# Tuning a minibinder against a VVA0879 family protein

A surface that mixes arginines and acidic groups with leucines and aromatic rings poses a double problem: a binder must cover the oily parts without burying charges unpartnered. This site belongs to a VVA0879 family protein from Actinomycetes.

Target: MTATTEPRTLTQAELIVEATDRFGADPLKWAFLCPSCGDIATGQDFREALAANPRKHRSGADLTASDIVGQECIGRTLGALLKGQGKYAGRGCDWAAYGLFAGPWTITLPEGRTMHAFPLAPAA

Starting 63-residue minibinder: QPKYIKKEFNFVGIDDFEREVLKKAAKYEIIKISPKVWILRFKLDGKYYEIIFRKMPHLIPHL

Backbone model:
Amino acid sequence: MTATTEPRTLTQAELIVEATDRFGADPLKWAFLCPSCGDIATGQDFREALAANPRKHRSGADLTASDIVGQECIGRTLGALLKGQGKYAGRGCDWAAYGLFAGPWTITLPEGRTMHAFPLAPAA
Amino acid sequence: QPKYIKKEFNFVGIDDFEREVLKKAAKYEIIKISPKVWILRFKLDGKYYEIIFRKMPHLIPHL
């Protein structure tokens, strides 16, 4: 029983403060927890995964770690969607914070719109 | 007009959502507002859904 995956609502500024306090000032070291499989991945992990497995937006622009960190499990970049859950042996899974899965965190952006996100991981 | 349950997705995730919809919904409608904003409407389990797919600001920029 842990509060790590319980629903929370916070602003983007509050998220940044909490991540800075927990992991330090380098955002490449900020880690999010996948609520489905428990994988903990940092911004650096996503940069490395995308370097090895390039992805694009539907517009044709290259995806960056900023596009997906905190929004989806690293397994979606590493091949979990392509191989199906039963045949995928890598880290992470096919889970995402957006869409039908919804959260569990809700982040309020400065203009008042909201996004869903994975929780920040506990301190290492 | 039915009351739609509204959700907002990052534009990255539309293929995954289409996969879930195709598994369960018989009919759906895609409305392409612009190259970076699409709307997907469908009925599933008696409820009407409207999903807007939009390029979202970054939670953590400059990664």

All structures and binding outcomes here are computed, with none measured in a laboratory. Each variant is built on the running best and compared with it, and mutations always refer to the binder.

## I14G and H62K

I14 lies in the first helix and H62 in the C-terminal tail. The starting design has no reliable pose, so their partners are unknown. Would I14G with H62K mature affinity?

Prediction: No, affinity stays about flat. The pose remains uncertain, and the starting design stays the running best.

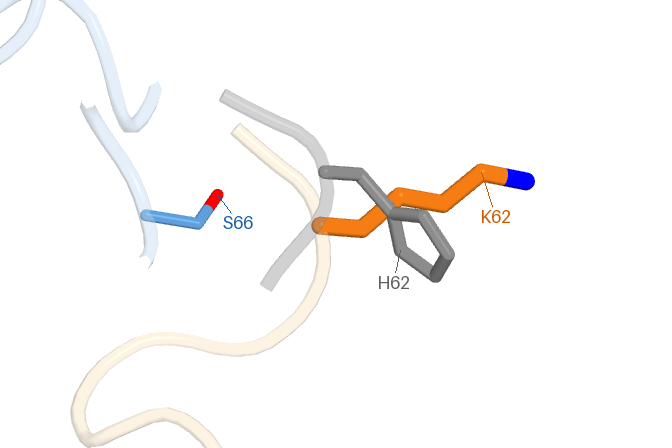
H62K near target S66, with old side chains gray, new ones orange and target residues blue. The close-ups each come from a single predicted structure, whose polar contacts are dashed; some don't hold up in repeat predictions, and the text doesn't count them.

## M56V, P61T and L63W

These tail residues likewise have no established contacts. Does the variant with all three mutations gain or lose affinity?

Prediction: It loses affinity. With neither design confidently placed, contacts cannot say why.

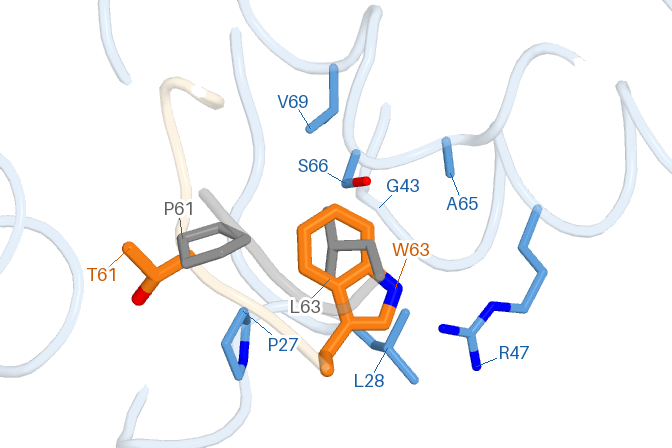
L63W and P61T near target P27, L28, S66 and V69.

## L22K, K43I and H62N

L22 in the first helix, K43 in the third strand and H62 have no known partners. Are these mutations good or bad for binding?

Prediction: Good, and this becomes the running best. A pose emerges in which the N62 backbone hydrogen-bonds to target S66, while K22 and I43 make no lasting contact. No single mutation can be credited.

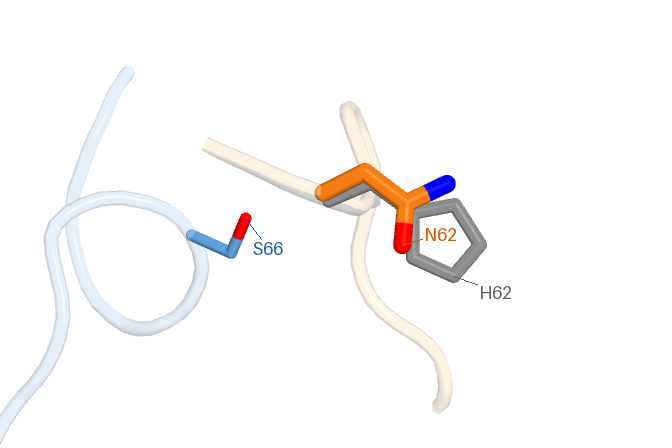
H62N beside target S66.

## F11E

F11, in the first helix, rests against target R58 and S59. Hypothetically, would F11E make binding worse or better?

Prediction: Far better, and F11E is carried forward. E11 lies against target H57 and hydrogen-bonds to it and to the backbone of target R58. This polar, basic loop probably suits a carboxylate better than an oily ring. Binder N10, V12 and D16 also pick up contacts, while F17 and M56 each lose one.

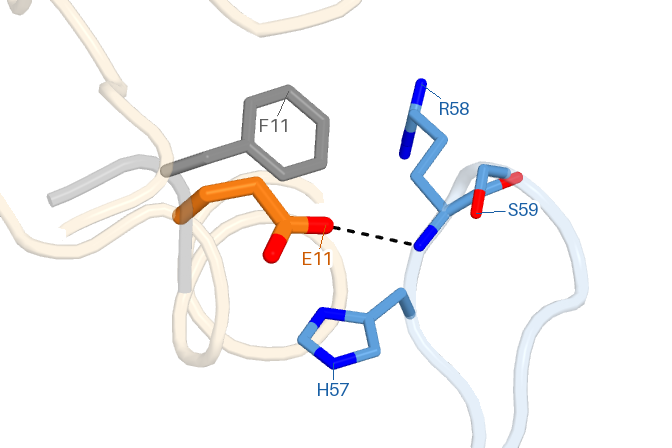
F11E beside target H57, R58 and S59.

## E18D and R19S

In the same helix, E18 forms a salt bridge with target R58, and R19 grazes target L82. Is the binder weaker or stronger with both mutations?

Prediction: Much weaker. D18 keeps the bridge, but S19 makes no stable contact and E11 loses its bond to the target backbone. The shorter acid may shift the helix, though either mutation could be responsible.

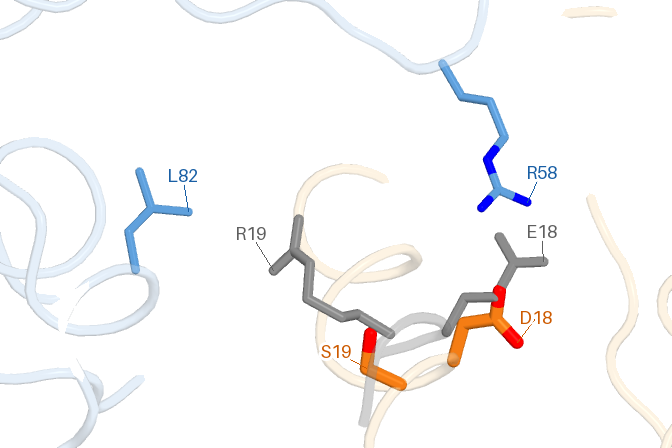
E18D and R19S with target R58 and L82.

## G13Q and L63V

Helical G13 skims target E72, R76 and Y98. The binder's terminal L63 nestles among target P27, L28, A65, S66 and V69. Would this pair be a gain or a loss?

Prediction: A large loss. V63 trades target P27 and L28 for G43 and R47. Q13 presses on target Y98, while binder F9 leaves that ring and N10 loses its hydrogen bond to target Q71. Crowding at 13 and shorter reach at 63 are both plausible causes.

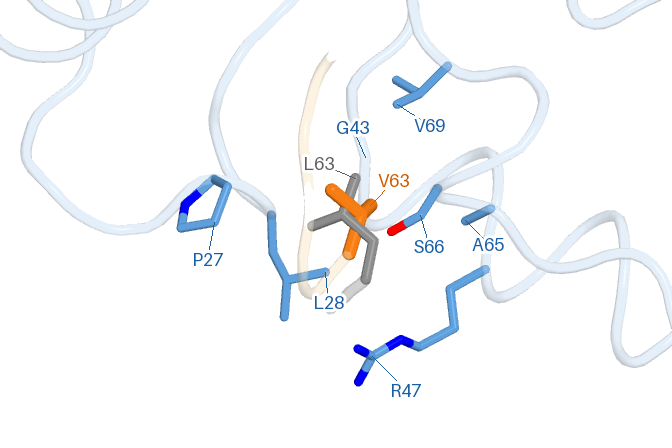
L63V among target P27, L28, G43, R47, S66 and V69.

## F9D and E11I

F9, in the first strand, covers target Y98 and G99, and E11 hydrogen-bonds to target H57 and R58. Would F9D with E11I count as affinity maturation?

Prediction: No, it sharply erodes affinity. D9 bonds to the backbone of target G99 but gives up the packing, and I11 only brushes target H57. Each position probably gets the wrong chemistry, though their effects are not separated.

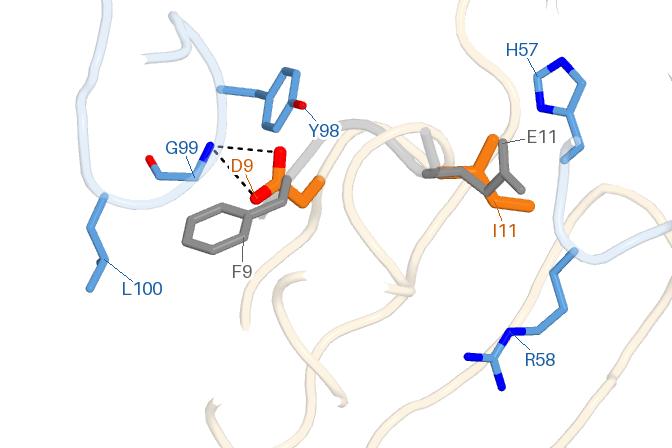
F9D and E11I near target H57, R58, Y98 and G99.

## E18D and K55L

E18 pairs with target R58, and K55, in a loop, lightly touches target H57 and D67. Does this variant gain or lose affinity?

Prediction: It loses affinity. D18 retains the salt bridge, L55 only skims target H57 and R113, and binder L59 slips off target L15. The contacts single out neither mutation.

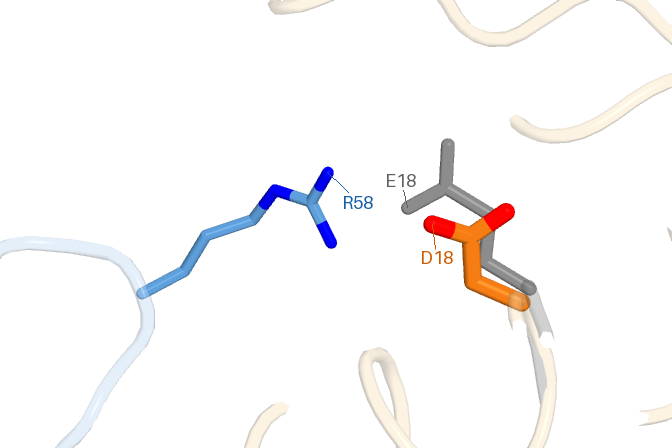
E18D beside target R58.

## E18L, M56K and L63K

E18 bridges to target R58, M56 lies on target M115, and binder L63 fills the patch around target P27 and V69. Good or bad for binding: these three mutations?

Prediction: Very bad, and no reliable pose survives. Removing a paired acid while putting charges against oily surfaces probably undermines both helix and tail.

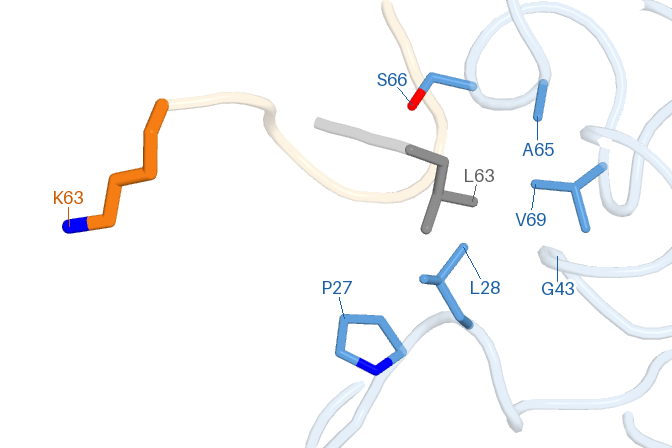
L63K overlaid on the earlier pose, near target P27, L28, S66 and V69.

## I5E

I5, in the first strand, has no regular contact with the target. Would I5E make binding worse or better?

Prediction: Neither, so the running best stands. E5 also stays clear of the target, which likely explains the tolerance despite some contact changes elsewhere.

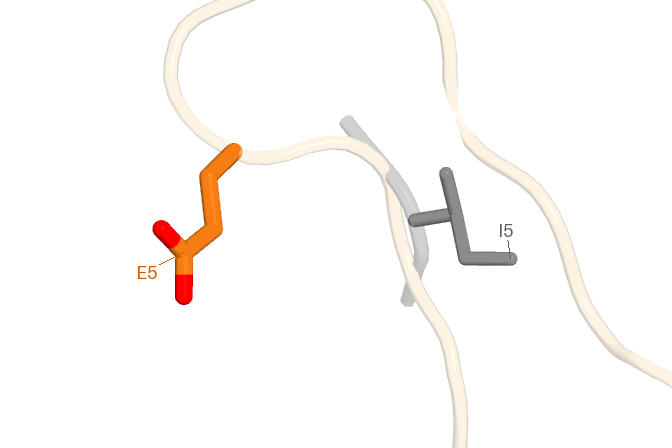
I5E, with the old binder overlaid on the new pose and no target residue near enough to draw.

## K55E

K55 sits at the fringe of target H57 and D67. Weaker or stronger: the binder with K55E?

Prediction: Much weaker. E55 only grazes target S59, and binder L59 loses target L15. Repulsion from target D67 is a possible reason, suggesting that even a lightly contacting residue can matter through its charge.

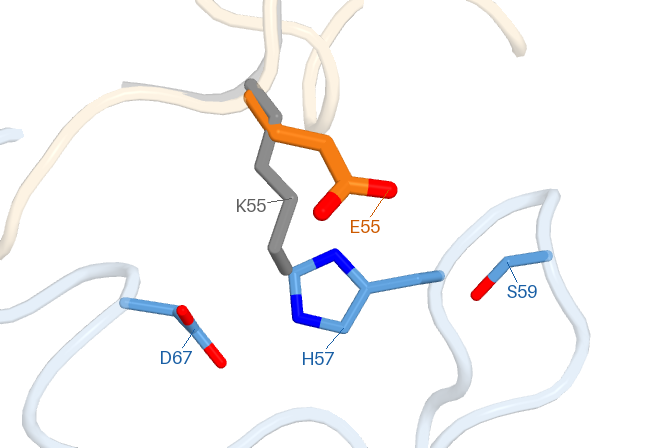
K55E near target H57, S59 and D67.

## F9I, D15G and L59I

F9 covers target Y98 and G99, helical D15 forms a salt bridge with target R58, and L59 in the tail contacts target L15, I107 and M115. Together, would these mutations be a gain or a loss?

Prediction: A heavy loss. I9 retains only target Y98, G15 forfeits the bridge, and I59 misses target L15, though its backbone still bonds to target Q12. Glycine may also loosen the helix, and the costs cannot be apportioned.

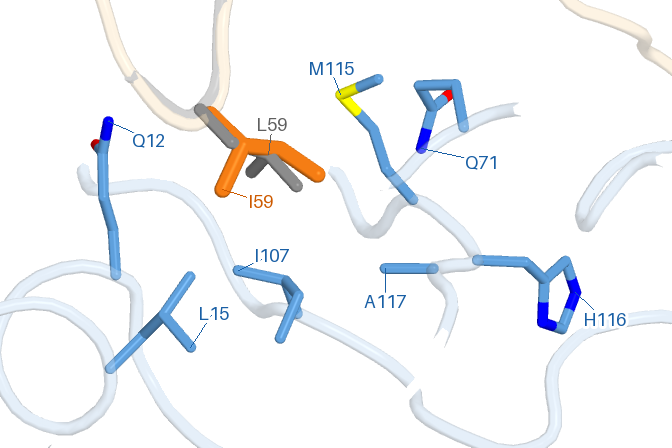
L59I among target Q12, L15, I107 and M115.

## I14Y

I14 leans from the helix onto target R58. Would I14Y be an affinity-maturing change?

Prediction: No, it erodes affinity. Y14 still lies on target R58, but E18 loses its bridge to that arginine and V12 leaves target I68. The larger ring probably disturbs this arrangement more than new packing on target L100 can repay.

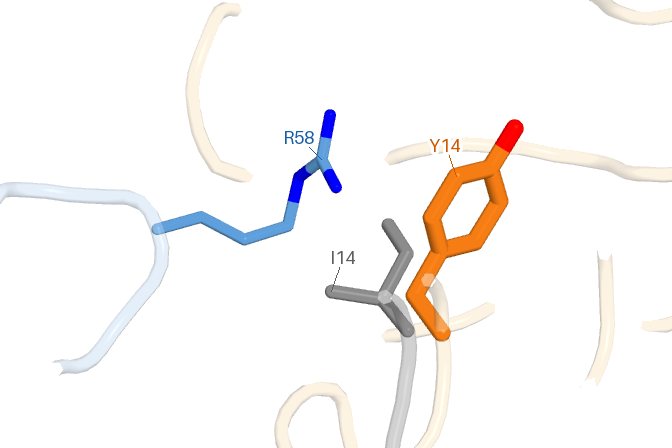
I14Y against target R58.

## E11R and V12I

E11 hydrogen-bonds to target H57 and R58, while neighboring V12 tucks against target L63, I68 and Y98. Does this variant gain or lose affinity?

Prediction: It loses a great deal. R11 merely brushes target H57 and S59, I12 shifts toward target H57 and D67, and binder F9 and N10 leave target Y98. A positive charge likely suits this basic loop poorly, though the added bulk at 12 may contribute.

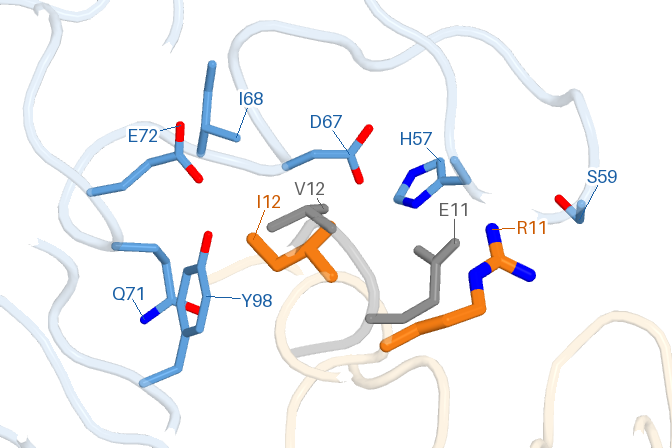
V12I and E11R near target H57, S59, D67, I68 and Y98.

## E18D

E18 reaches target R58 through a salt bridge. Is E18D alone good or bad for binding?

Prediction: Very bad. The bridge persists, yet N10 loses target Q71 and Y98, and V12 loses target I68. Aspartate is one carbon shorter, so keeping the bridge may pull the helix out of position. This mutation could account for both earlier losses that include it, although the drop is milder alongside K55L.

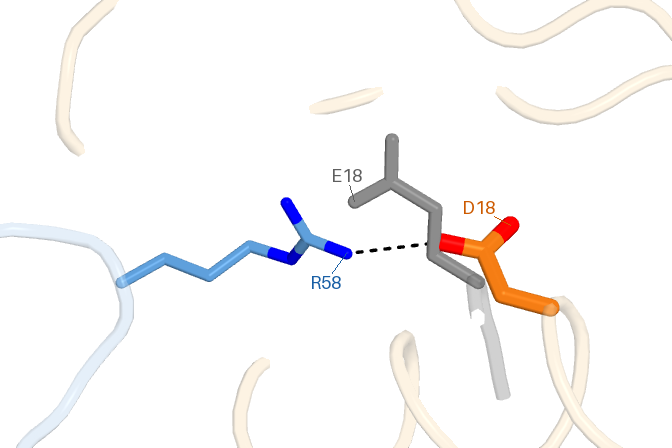
E18D with target R58.

## F17S and K36G

Neither F17 in the first helix nor K36 in a loop holds a steady target contact. Would this pair make binding worse or better?

Prediction: Better, and it becomes the running best. S17 and G36 do not engage the target either, so the effect is presumably indirect and cannot be assigned to one. F9 gains target L100, and D16 bridges to target R55 while nearing the like-charged target E72. E11 loses its bond to the target backbone.

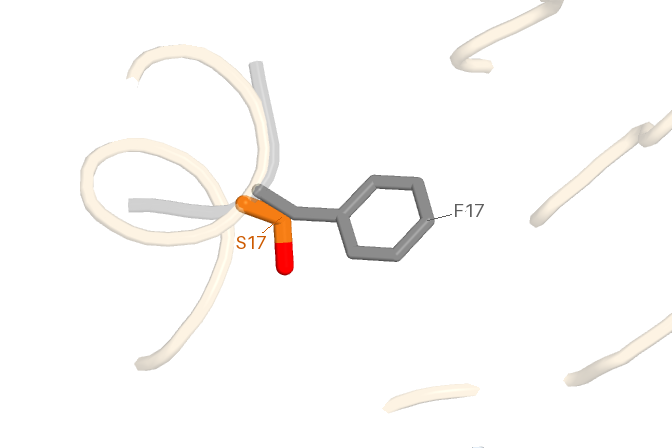
F17S, with no target residue near enough to draw.

## What this target wants

The overall best design carries F11E, F17S, L22K, K36G, K43I and H62N. It has a confidently modelled interface and is predicted to bind far better than the start.

Final design: QPKYIKKEFNEVGIDDSEREVKKKAAKYEIIKISPGVWILRFILDGKYYEIIFRKMPHLIPNL

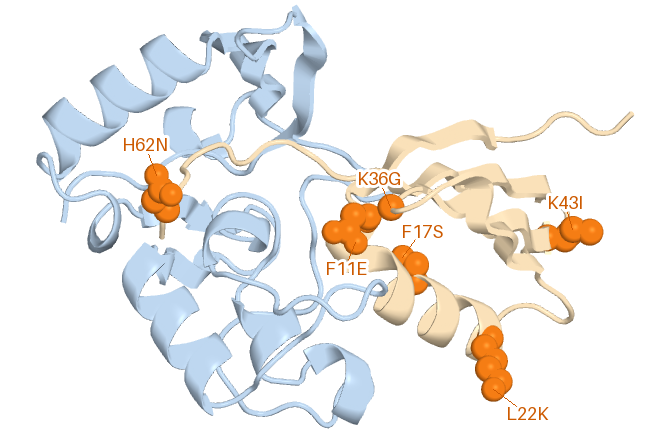
The final complex, with the target pale blue, the binder pale orange and mutated side chains as orange spheres.

The predictions favor an acidic helix facing the target's basic groups: E11 on H57, D15 and E18 on R58, and D16 on R55 and R76. Single mutations support glutamate over phenylalanine at 11, glutamate over aspartate at 18, and isoleucine over tyrosine at 14.

They also favor hydrophobic anchors, although these are tested only in combination or not at all. Binder F9 and V12 flank target Y98, while M56, L59, I60 and L63 cover oily patches that include target M115, L15, F32 and V69. Backbone hydrogen bonds to target Q12 and S66 fasten this tail.

The models disfavor an acid at 55, extra bulk at 14 and a shorter acid at 18. With less certainty, they argue against arginine or isoleucine at 11, replacing G13, and shrinking or charging the hydrophobic anchors.